Side-chain swaps in a nanobody against a Piscinibacter DUF6869 protein

The starting design is a nanobody (VHH) of 121 residues, modelled against a mostly helical site on a DUF6869 domain-containing protein from Piscinibacter sp.

Target sequence: MKYHERLEQAGDLTGSTNVADEYLWAIERLDDVVTKYPEDGWRLVMELFMLARSDYQLACLASGALEDLLARHGRDLIDRVEQTASMNARFRETLAAVWQNAIADDVWASIKRVVGSPGAA

Starting design: QVQLVESGGGLVQAGGSLRLSCAASGYTSGIVHIGWFRQAPGKEREGVAAMRFFNRKTLYADSVKGRFTISRDKGKNTVYLQMDSLKPEDTATYYCAALLVLEGGRPVDHWGQGTQVTVSS

The predicted pose of the binder on its target:
């Protein structure tokens, strides 16, 4: 029996571990979409943002699918990022967890301005 | 309440190898990802390699791809940077950094003290 299947059976008794794995699994499944399809990638990242139930889940979203989306399509999406961050403090805090990695310097400069934190570097 | 301690730096001839270690201790359950940065005298600090803890995906700077490998001991909070085919331009202070989410808190970048790597021709 696989580890996931065993946790599902135990999860009938607890529930919490299965939900956490499901959210992180969903972030991983976005990998192809955020690479190839910026509009669908943005929509799905925002759906996961709204579904997150912990700061840890948001940090994983930021350092995973959101960072990858910005690395691939940041120039196309930066205006929406700025607009969303101006209207939603929770999103601005999530954005602050992104590391630059492969994000282009001009996109990164805009992200830093929006979050206002040197820790985002 | 997390400490990151780097070790394994030193002097090595060009073409040689070194293995850096980053030991994380204290409150480590909130680590989202860990990475290596470096700074040469007179240069900006730059990212070298990172590992996302939630899916173990690794990321590398173009200048080190194929030569450096980031890895982690299972069951330990120690991350390694194996550096092969070293060049004089790899000479720098190498820093371990982690994105950490404390319970009820914002994500925060945490930094080690740095370890010197010197590659002689």
């Amino acid at each position: 029996m696989k580890y996931h299947e065993r946790l599902e059976q135990a999860g009938d008794l607890t529930g919490s571990t299965n939900v956490a794995d499901e959210y992180l699994w969903a972030i991983e499944r976005l990998d192809d979409v955020v690479t190839k399809y910026p509009e669908d990638g943005w929509r799905l990242v925002m759906e996961l943002f709204m579904l997150a139930r912990s700061d840890y889940q948001l940090a994983c979203l930021a350092s995973g699918a959101l960072e990858d989306l910005l690395a691939r399509h940041g120039r196309d999406l930066i205006d929406r990022v700025e607009q969303t961050a101006s209207m939603n403090a929770r999103f601005r805090e999530t954005l602050a967890a992104v590391w630059q990695n492969a994000i282009a310097d001009d996109v990164w400069a805009s992200i830093k301005r929006v979050v206002g934190s040197p820790g985002a570097a | 309440q997390v400490q990151l301690v780097e070790s394994g730096g030193g002097l090595v001839q060009a073409g040689g190898s070194l293995r850096l270690s980053c030991a994380a201790s204290g409150y480590t359950s909130g680590i989202v990802h860990i990475g290596w940065f470096r700074q040469a005298p007179g240069k900006e600090r730059e990212g070298v390699a990172a590992m996302r803890f939630f899916n173990r995906k690794t990321l590398y700077a173009d200048s080190v791809k194929g030569r450096f490998t980031i890895s982690r001991d299972k069951g330990k909070n120690t991350v390694y940077l194996q550096m092969d085919s070293l060049k004089p331009e790899d000479t720098a202070t190498y820093y371990c950094a982690a994105l950490l989410v404390l319970e009820g808190g914002r994500p925060v970048d945490h930094w080690g003290q740095g370890t010197q790597v010197t590659v002689s021709s």

Residues are numbered sequentially along each chain, not by an antibody scheme. All structures and binding effects here are model predictions, and experiments might show something different.

Much of the binder gathers around Trp99, in a loop of the target. His33 of CDR1, Phe37 of the framework, Ala50 of CDR2 and Leu99 of CDR3 lie against it, and His33 and Asp109 form hydrogen bonds with it. CDR2 also faces acidic side chains: binder Arg52 forms salt bridges with target Glu67 and Asp68, and binder Lys57 with target Asp31 and Asp68. Binder Val32, Phe54 and Val101 together cover a helical stretch bearing target Asp55, Tyr56, Ala59 and Cys60. In CDR3, Arg106 pairs with target Glu93, and Pro107 rests on target Ala97. This design is the first running best.

Step 1. The swaps are binder His33 to Phe and Ala97 to Leu, and the bottom line is far poorer predicted binding. His33 touches target Ser63 and hydrogen-bonds to target Trp99, which binder Ala97 only grazes. The variant has no reliable pose, so any explanation is an inference from the old contacts. Phenylalanine keeps a ring but lacks its hydrogen-bonding nitrogens, while leucine adds bulk where there may be little room. Neither swap is kept.

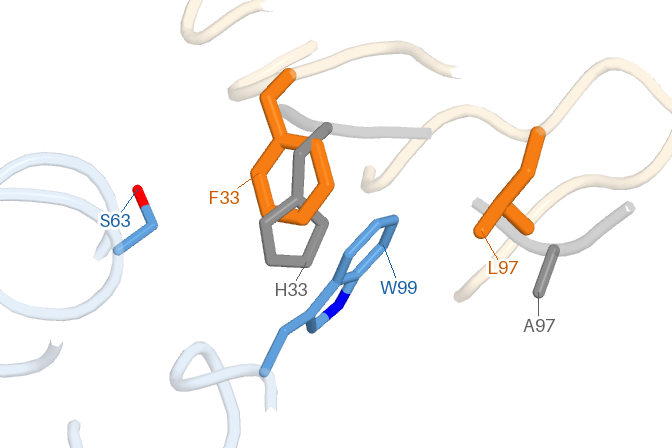
Binder His33 to Phe and Ala97 to Leu beside target Ser63 and Trp99, with old side chains in gray, new ones in orange and target residues in blue. In every panel, a dashed line is a polar contact in that particular model; the text counts only contacts that most of the models share.

Step 2. Binder His33 goes to Ser and Arg52 to Ser, and the computed effect is strongly unfavorable for binding. Besides its salt bridges, Arg52 lies along target Ser63 and Gly64 and hydrogen-bonds to the Ser63 backbone. The variant cannot be placed with confidence. Serine is probably too short to replace either residue, and it offers the acidic patch no charge.

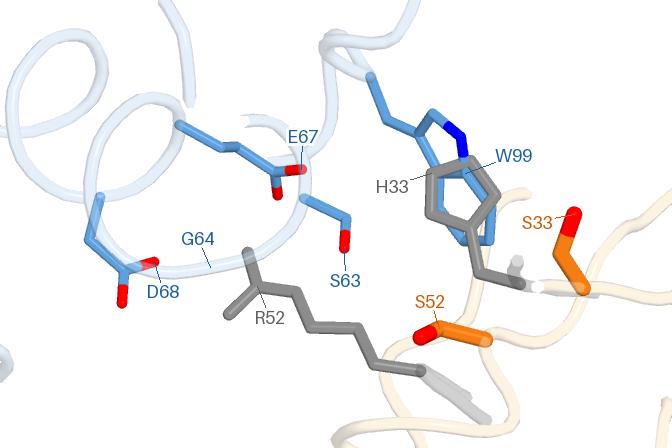
Binder Arg52 to Ser and His33 to Ser, with target Ser63, Gly64, Glu67, Asp68 and Trp99.

Step 3. What binder Ile31 to Leu and Asp109 to Tyr do is leave predicted binding about as it was. Ile31 only brushes target Tyr56, whereas Leu31 makes a backbone hydrogen bond to it. Tyr109 keeps a hydrogen bond to target Trp99 and adds packing. The pose shifts, bringing binder Phe54 onto target Glu28 but parting Leu99 from target Trp99 and Pro107 from target Ala97. Gains and losses appear to cancel, and the starting design remains the running best.

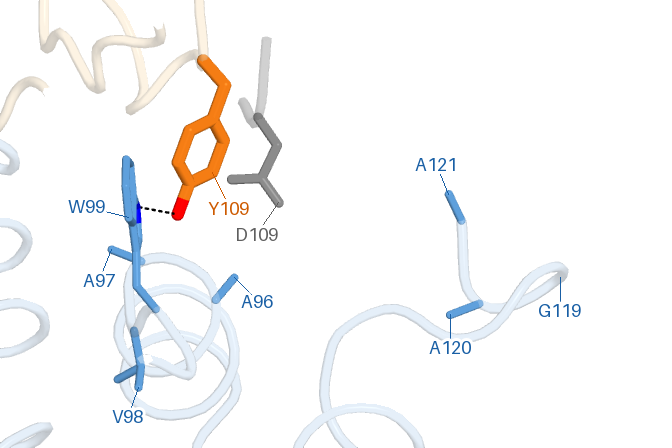
Binder Asp109 to Tyr, with target residues including Ala96, Ala97, Val98 and Trp99.

Step 4. With Arg52 to Lys and Asp109 to Tyr, the nanobody is predicted to be a far worse binder than the running best. No dependable pose emerges. Because Tyr109 is tolerated in step 3, albeit with a different partner, suspicion falls on Lys52. Lysine keeps the positive charge, but its single amino group may be unable to engage target Glu67, Asp68 and the Ser63 backbone together, as arginine does with its broad guanidinium group.

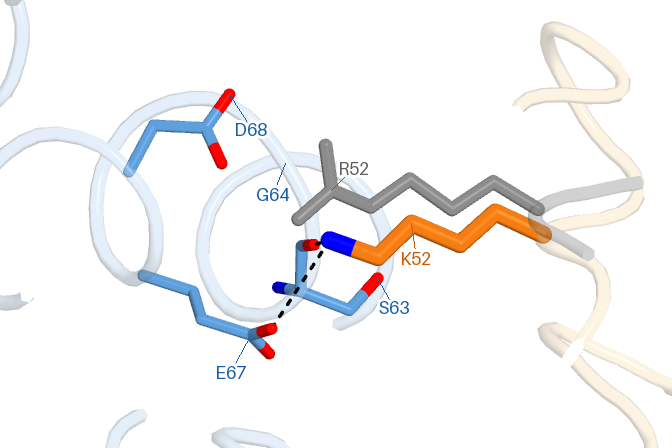
Binder Arg52 to Lys, with target Ser63, Gly64, Glu67 and Asp68.

Step 5. For this binder, Arg52 to Tyr with Pro107 to Phe greatly hinders modelled binding. The variant's placement is uncertain, but neutral tyrosine cannot form the salt bridges to target Glu67 and Asp68. Pro107 sits on target Ala97, and a large aromatic replacement might crowd that contact or reshape CDR3. The pair is dropped.

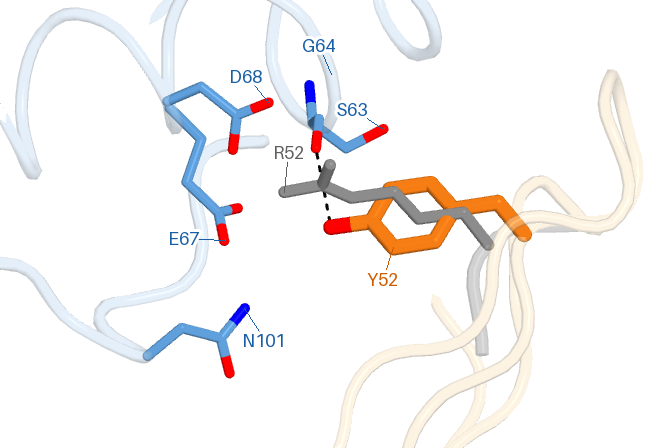
Binder Arg52 to Tyr, with target Ser63, Gly64, Glu67, Asp68 and Asn101.

Step 6. Benchmarked against the running best, the variant with binder Gly30 to Ser and Arg56 to Gly ranks higher for predicted binding. Gly30 scarcely reaches target Tyr56, while Ser30 settles against it, so a small side chain seems to fill space that glycine leaves open. Binder position 56 has no lasting contact with the target before or after, and the contacts cannot explain any part it plays. Neither swap is tested alone, and both pass into the new running best.

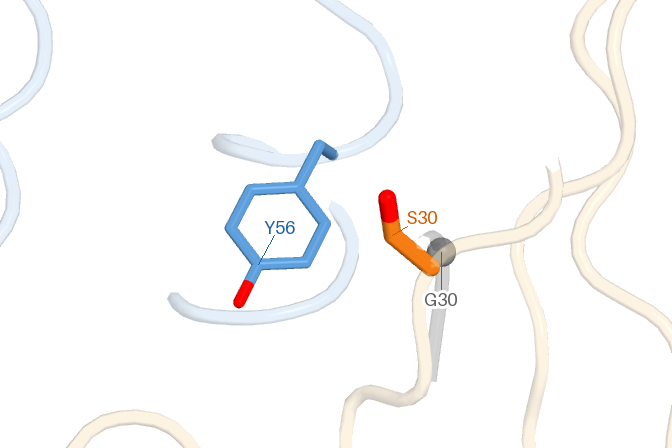
Binder Gly30 to Ser beside target Tyr56.

Step 7. The bottom line on binder Asn55 to Thr and Lys57 to Ser is much poorer computed binding. In the running best, Asn55 touches and hydrogen-bonds to target Glu28, and Lys57 pairs with target Asp31. The variant yields no trustworthy pose. Serine gives up the charge and branched threonine has less polar reach than asparagine, so CDR2 plausibly loses its hold on these acidic residues.

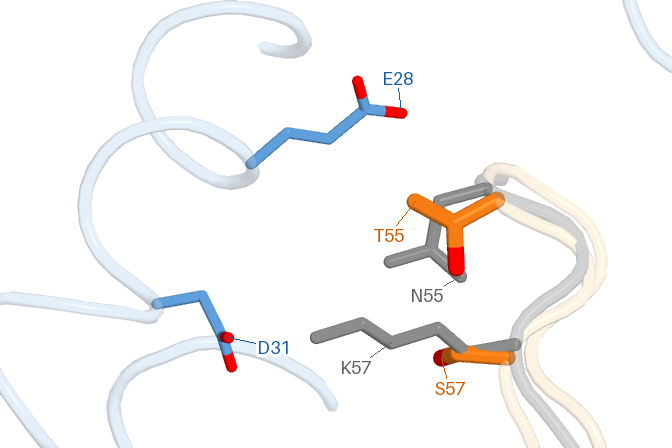
Binder Asn55 to Thr and Lys57 to Ser, with target Glu28 and Asp31.

Step 8. Binder Gly35 goes to Asn and Phe54 to Arg, with a predicted effect that is highly unfavorable for binding. Gly35 lies at the very edge of contact with target Trp99, and Phe54 covers target Cys60. New contacts cannot be assigned with confidence. Arginine might seem suited to an acidic target, but here it replaces a nonpolar contact with a charge. Asn35 may also intrude on the space around the tryptophan.

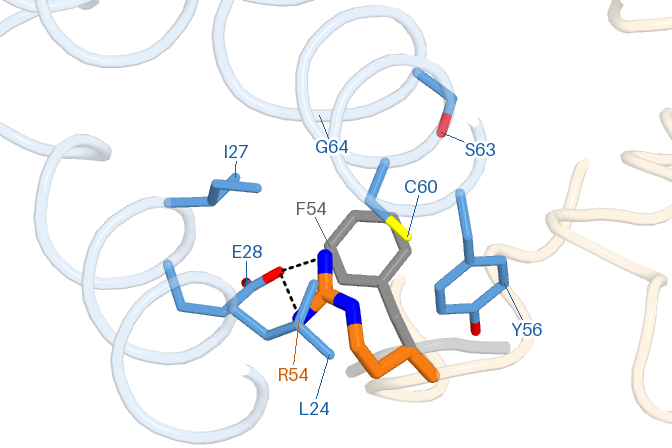
Binder Phe54 to Arg, with target residues including Leu24, Ile27, Glu28 and Cys60.

Step 9. What binder Ala97 to Trp and Leu99 to Tyr do is sharply reduce predicted binding. Both new rings lie against target Trp99, but Tyr99 lacks the leucine's contact with target Ala97. Moreover, target Trp99 loses its hydrogen bonds to binder His33 and Asp109 and its packing with Phe37. New contacts from binder Ile31, Phe54 and Val101, to target Tyr56, Ile27 and Ala59 respectively, do not compensate. The added bulk seems to displace the residues that already hold the target's tryptophan.

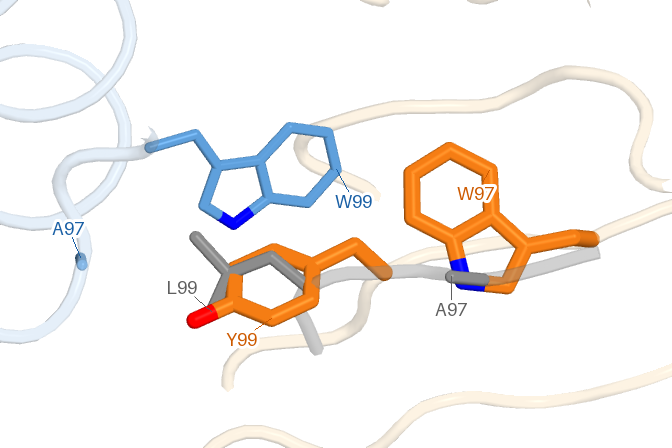
Binder Leu99 to Tyr and Ala97 to Trp, with the target's Ala97 and Trp99.

Step 10. With Arg52 to Tyr and Asp109 to Asn, the nanobody is modelled as a much worse binder than the running best. Its pose is unresolved. Asp109 touches and hydrogen-bonds to target Trp99, which asparagine could in principle also do. Losing the salt bridges from Arg52 to target Glu67 and Asp68 is the likelier cause, although the swaps are not separated.

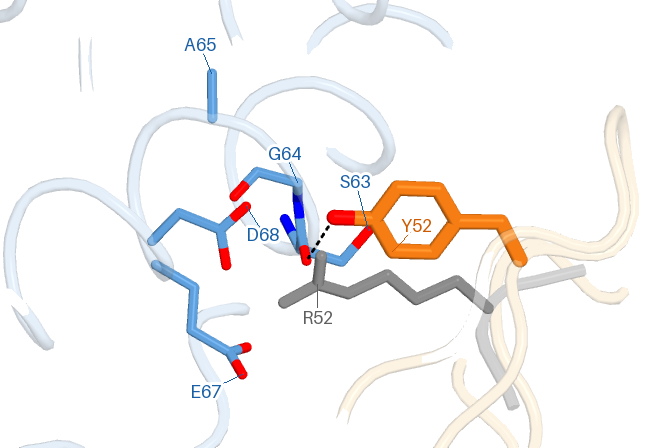
Binder Arg52 to Tyr, with target Ser63, Gly64, Ala65, Glu67 and Asp68.

Step 11. For this binder, His33 to Leu with Leu99 to Tyr severely hinders predicted binding. In the running best, His33 hydrogen-bonds to target Ser63 and Trp99, and Leu99 lies against target Ala97 and Trp99. The variant has no convincing placement. A leucine side chain cannot supply those hydrogen bonds, and binder Tyr99 may crowd the tryptophan, as suspected in step 9.

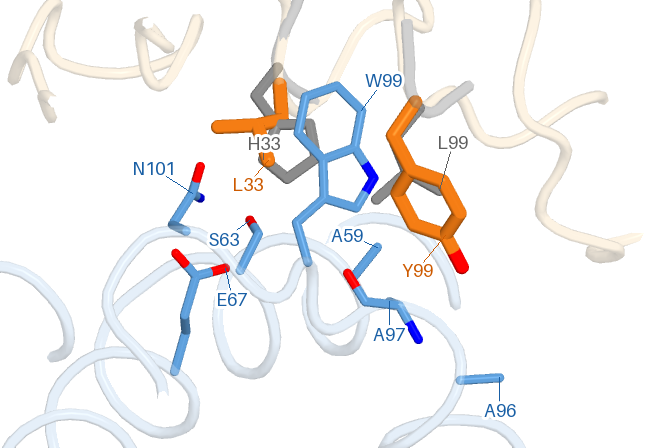
Binder His33 to Leu and Leu99 to Tyr, with target residues including Ser63, Ala97, Trp99 and Asn101.

Step 12. Set against the running best, the variant with binder Gly35 to Ile and Arg52 to Tyr ranks far lower for computed binding. No pose can be relied on. Tyrosine again removes the charge facing target Glu67 and Asp68, and isoleucine puts a branched side chain near target Trp99, where glycine has none. Either could account for the loss.

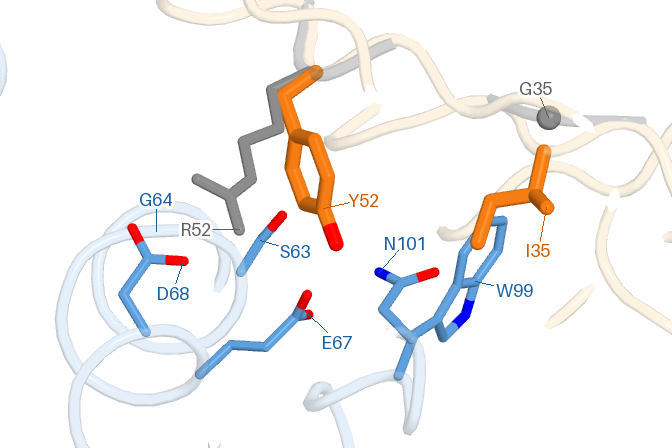
Binder Arg52 to Tyr and Gly35 to Ile, with the variant laid onto the earlier design's pose near target Ser63, Glu67, Asp68 and Trp99.

Step 13. For binder Ile31 to Ser and Phe54 to Arg, the bottom line is far poorer expected binding. Ile31 makes only glancing contact with target Tyr56, whereas Phe54 rests on target Cys60. The variant's own contacts are uncertain. Arg54 now appears in large losses with different partners, which suggests, without proving, that this position needs a hydrophobic side chain.

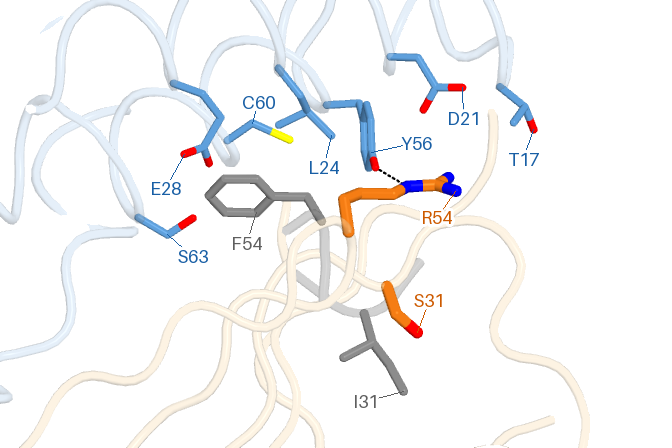
Binder Phe54 to Arg and Ile31 to Ser, with target residues including Leu24, Glu28, Tyr56 and Cys60.

Step 14. Binder His33 goes to Gln and Gly105 to Asn, and the predicted effect is favorable for binding. Gln33 stays against target Trp99 but trades the histidine's hydrogen bonds to Ser63 and Trp99 for one to target Asn101. Its flexible amide seems to combine reach and polarity in a way that phenylalanine, serine and leucine do not. Asn105, like the glycine before it, only skims target Asp55. The contacts thus point toward position 33, though the gain belongs to the pair. Both swaps join the running best.

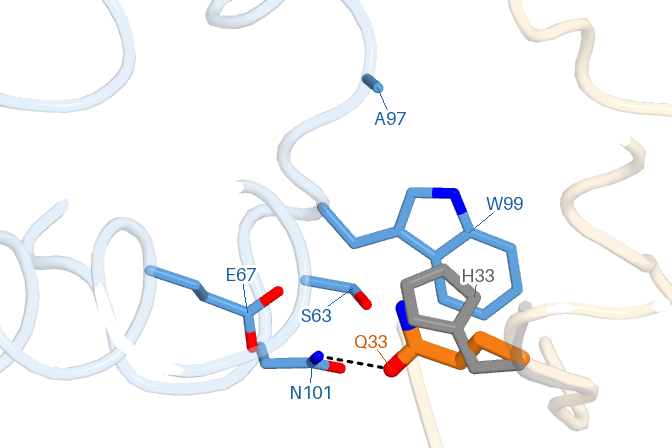
Binder His33 to Gln, with target Ser63, Glu67, Ala97, Trp99 and Asn101.

Step 15. What binder Val32 to Ile and Gln33 to His do is greatly reduce modelled binding. Ile32 touches target Tyr56, Ala59 and Cys60, just as valine does. His33 regains Ser63 and its hydrogen bond to Trp99 on the target, and binder Arg52 picks up target Gly64, but the bond to target Asn101 disappears. That loss may matter, or isoleucine may fit less well in a way that the contacts do not show.

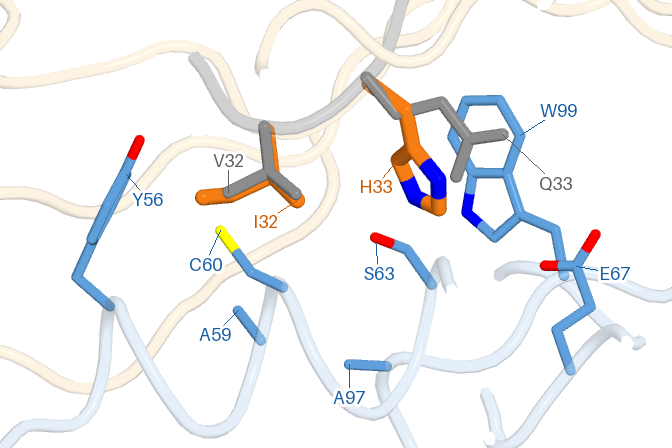
Binder Val32 to Ile and Gln33 to His, with target residues including Tyr56, Ala59, Cys60, Ser63 and Trp99.

Step 16. With Arg52 to Asn and Asp109 to Glu, the nanobody is computed to be a far worse binder than the running best. Glu109 keeps the aspartate's contacts with target Trp99. Asn52 keeps the hydrogen bond to the target's Ser63 backbone, but loses the packing there and the salt bridges to Glu67 and Asp68. The backbone bond alone appears insufficient, and together with step 4 this suggests that both the charge and the shape of arginine count.

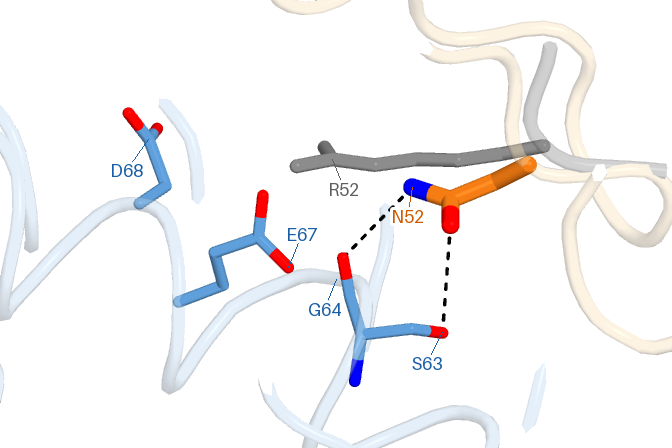
Binder Arg52 to Asn, with target Ser63, Gly64, Glu67 and Asp68.

Step 17. For this binder, Asn55 to Lys with Ala98 to Leu strongly hinders predicted binding. Position 55 exchanges its contact with target Glu28 for a salt bridge to Asp31, while position 98 loses its faint touch on target Trp99. The pose moves, and binder Phe54 gains target Ile27 and Glu28. However, binder Val32 leaves target Cys60, Phe37 leaves target Trp99, and Gln33 loses its bond to target Asn101. The new salt bridge apparently cannot make up for this disturbance.

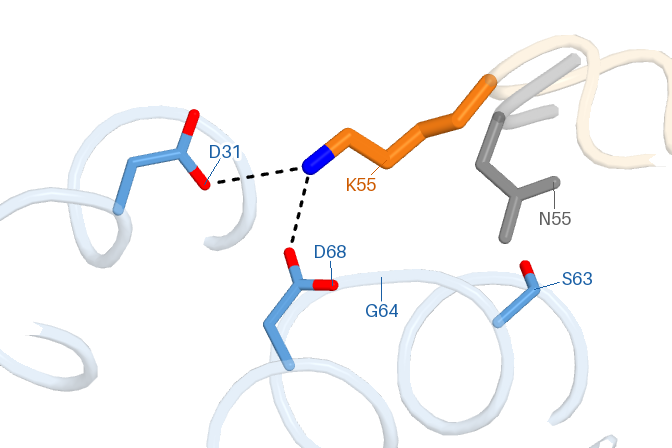
Binder Asn55 to Lys, with the old binder laid onto the new pose near target Asp31, Ser63, Gly64 and Asp68.

Step 18. Compared with the running best, the variant with binder Gln33 to His and Pro107 to Leu ranks much lower for predicted binding. His33 again touches target Ser63 and bonds to Trp99 in place of Asn101. Leu107 keeps target Ala59 but trades target Ala97 for Asp55, which binder Asn105 now also touches. Meanwhile, target Trp99 loses its packing with binder Leu99 and its hydrogen bond to Asp109. Proline may help hold CDR3 against the tryptophan, but its share cannot be separated from that of position 33. Neither swap is kept.

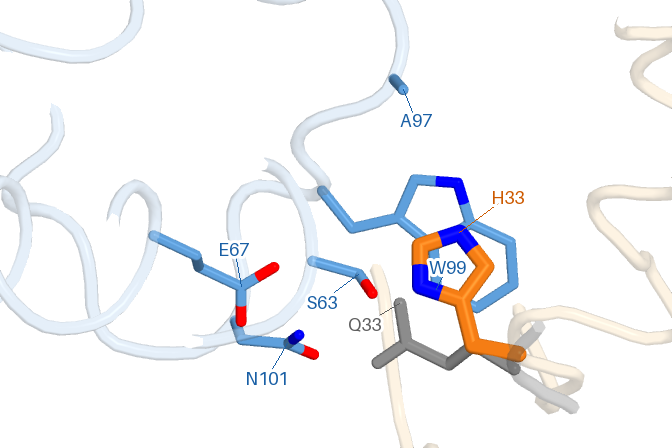
Binder Gln33 to His, with target Ser63, Glu67, Ala97, Trp99 and Asn101.

The overall best is the design from step 14. It carries Gly30 to Ser, His33 to Gln, Arg56 to Gly and Gly105 to Asn. It is predicted to bind far better than the starting design, and its interface is modelled with confidence.

Final design: QVQLVESGGGLVQAGGSLRLSCAASGYTSSIVQIGWFRQAPGKEREGVAAMRFFNGKTLYADSVKGRFTISRDKGKNTVYLQMDSLKPEDTATYYCAALLVLEGNRPVDHWGQGTQVTVSS

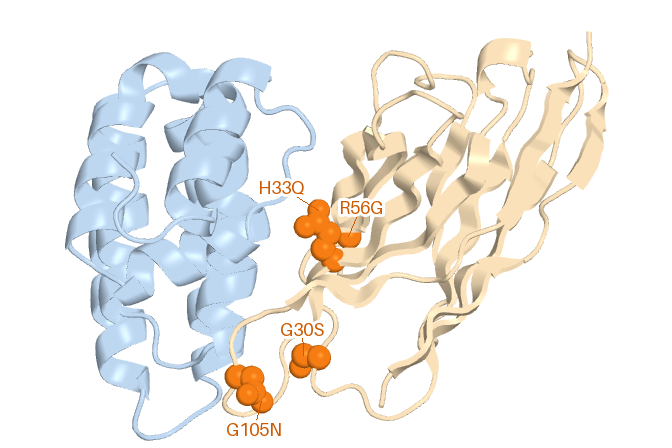
The whole final complex, with the target in pale blue, the binder in pale orange and the side chains that differ from the start as orange spheres.

The predictions favor a binder that surrounds target Trp99 without crowding it. Binder Gln33, Phe37, Ala50, Leu99 and Asp109 do this, with the polar glutamine also reaching target Asn101. They favor arginine at binder position 52, facing target Glu67 and Asp68, supported by Lys57 at target Asp31 and Asn55 at target Glu28. On the neighboring helical surface, they favor small Ser30 against target Tyr56, compact nonpolar Val32, Val101 and Pro107, and hydrophobic Phe54 over target Leu24 and Cys60.

The predictions disfavor designs that replace binder Arg52, even with lysine, put arginine at position 54, or enlarge binder positions 35 and 97 to 99 near the tryptophan. Because every step pairs its swaps, these preferences for single positions remain inferences. Their common thread is that the favored designs add contacts while keeping both the packing around target Trp99 and the salt bridges from binder Arg52.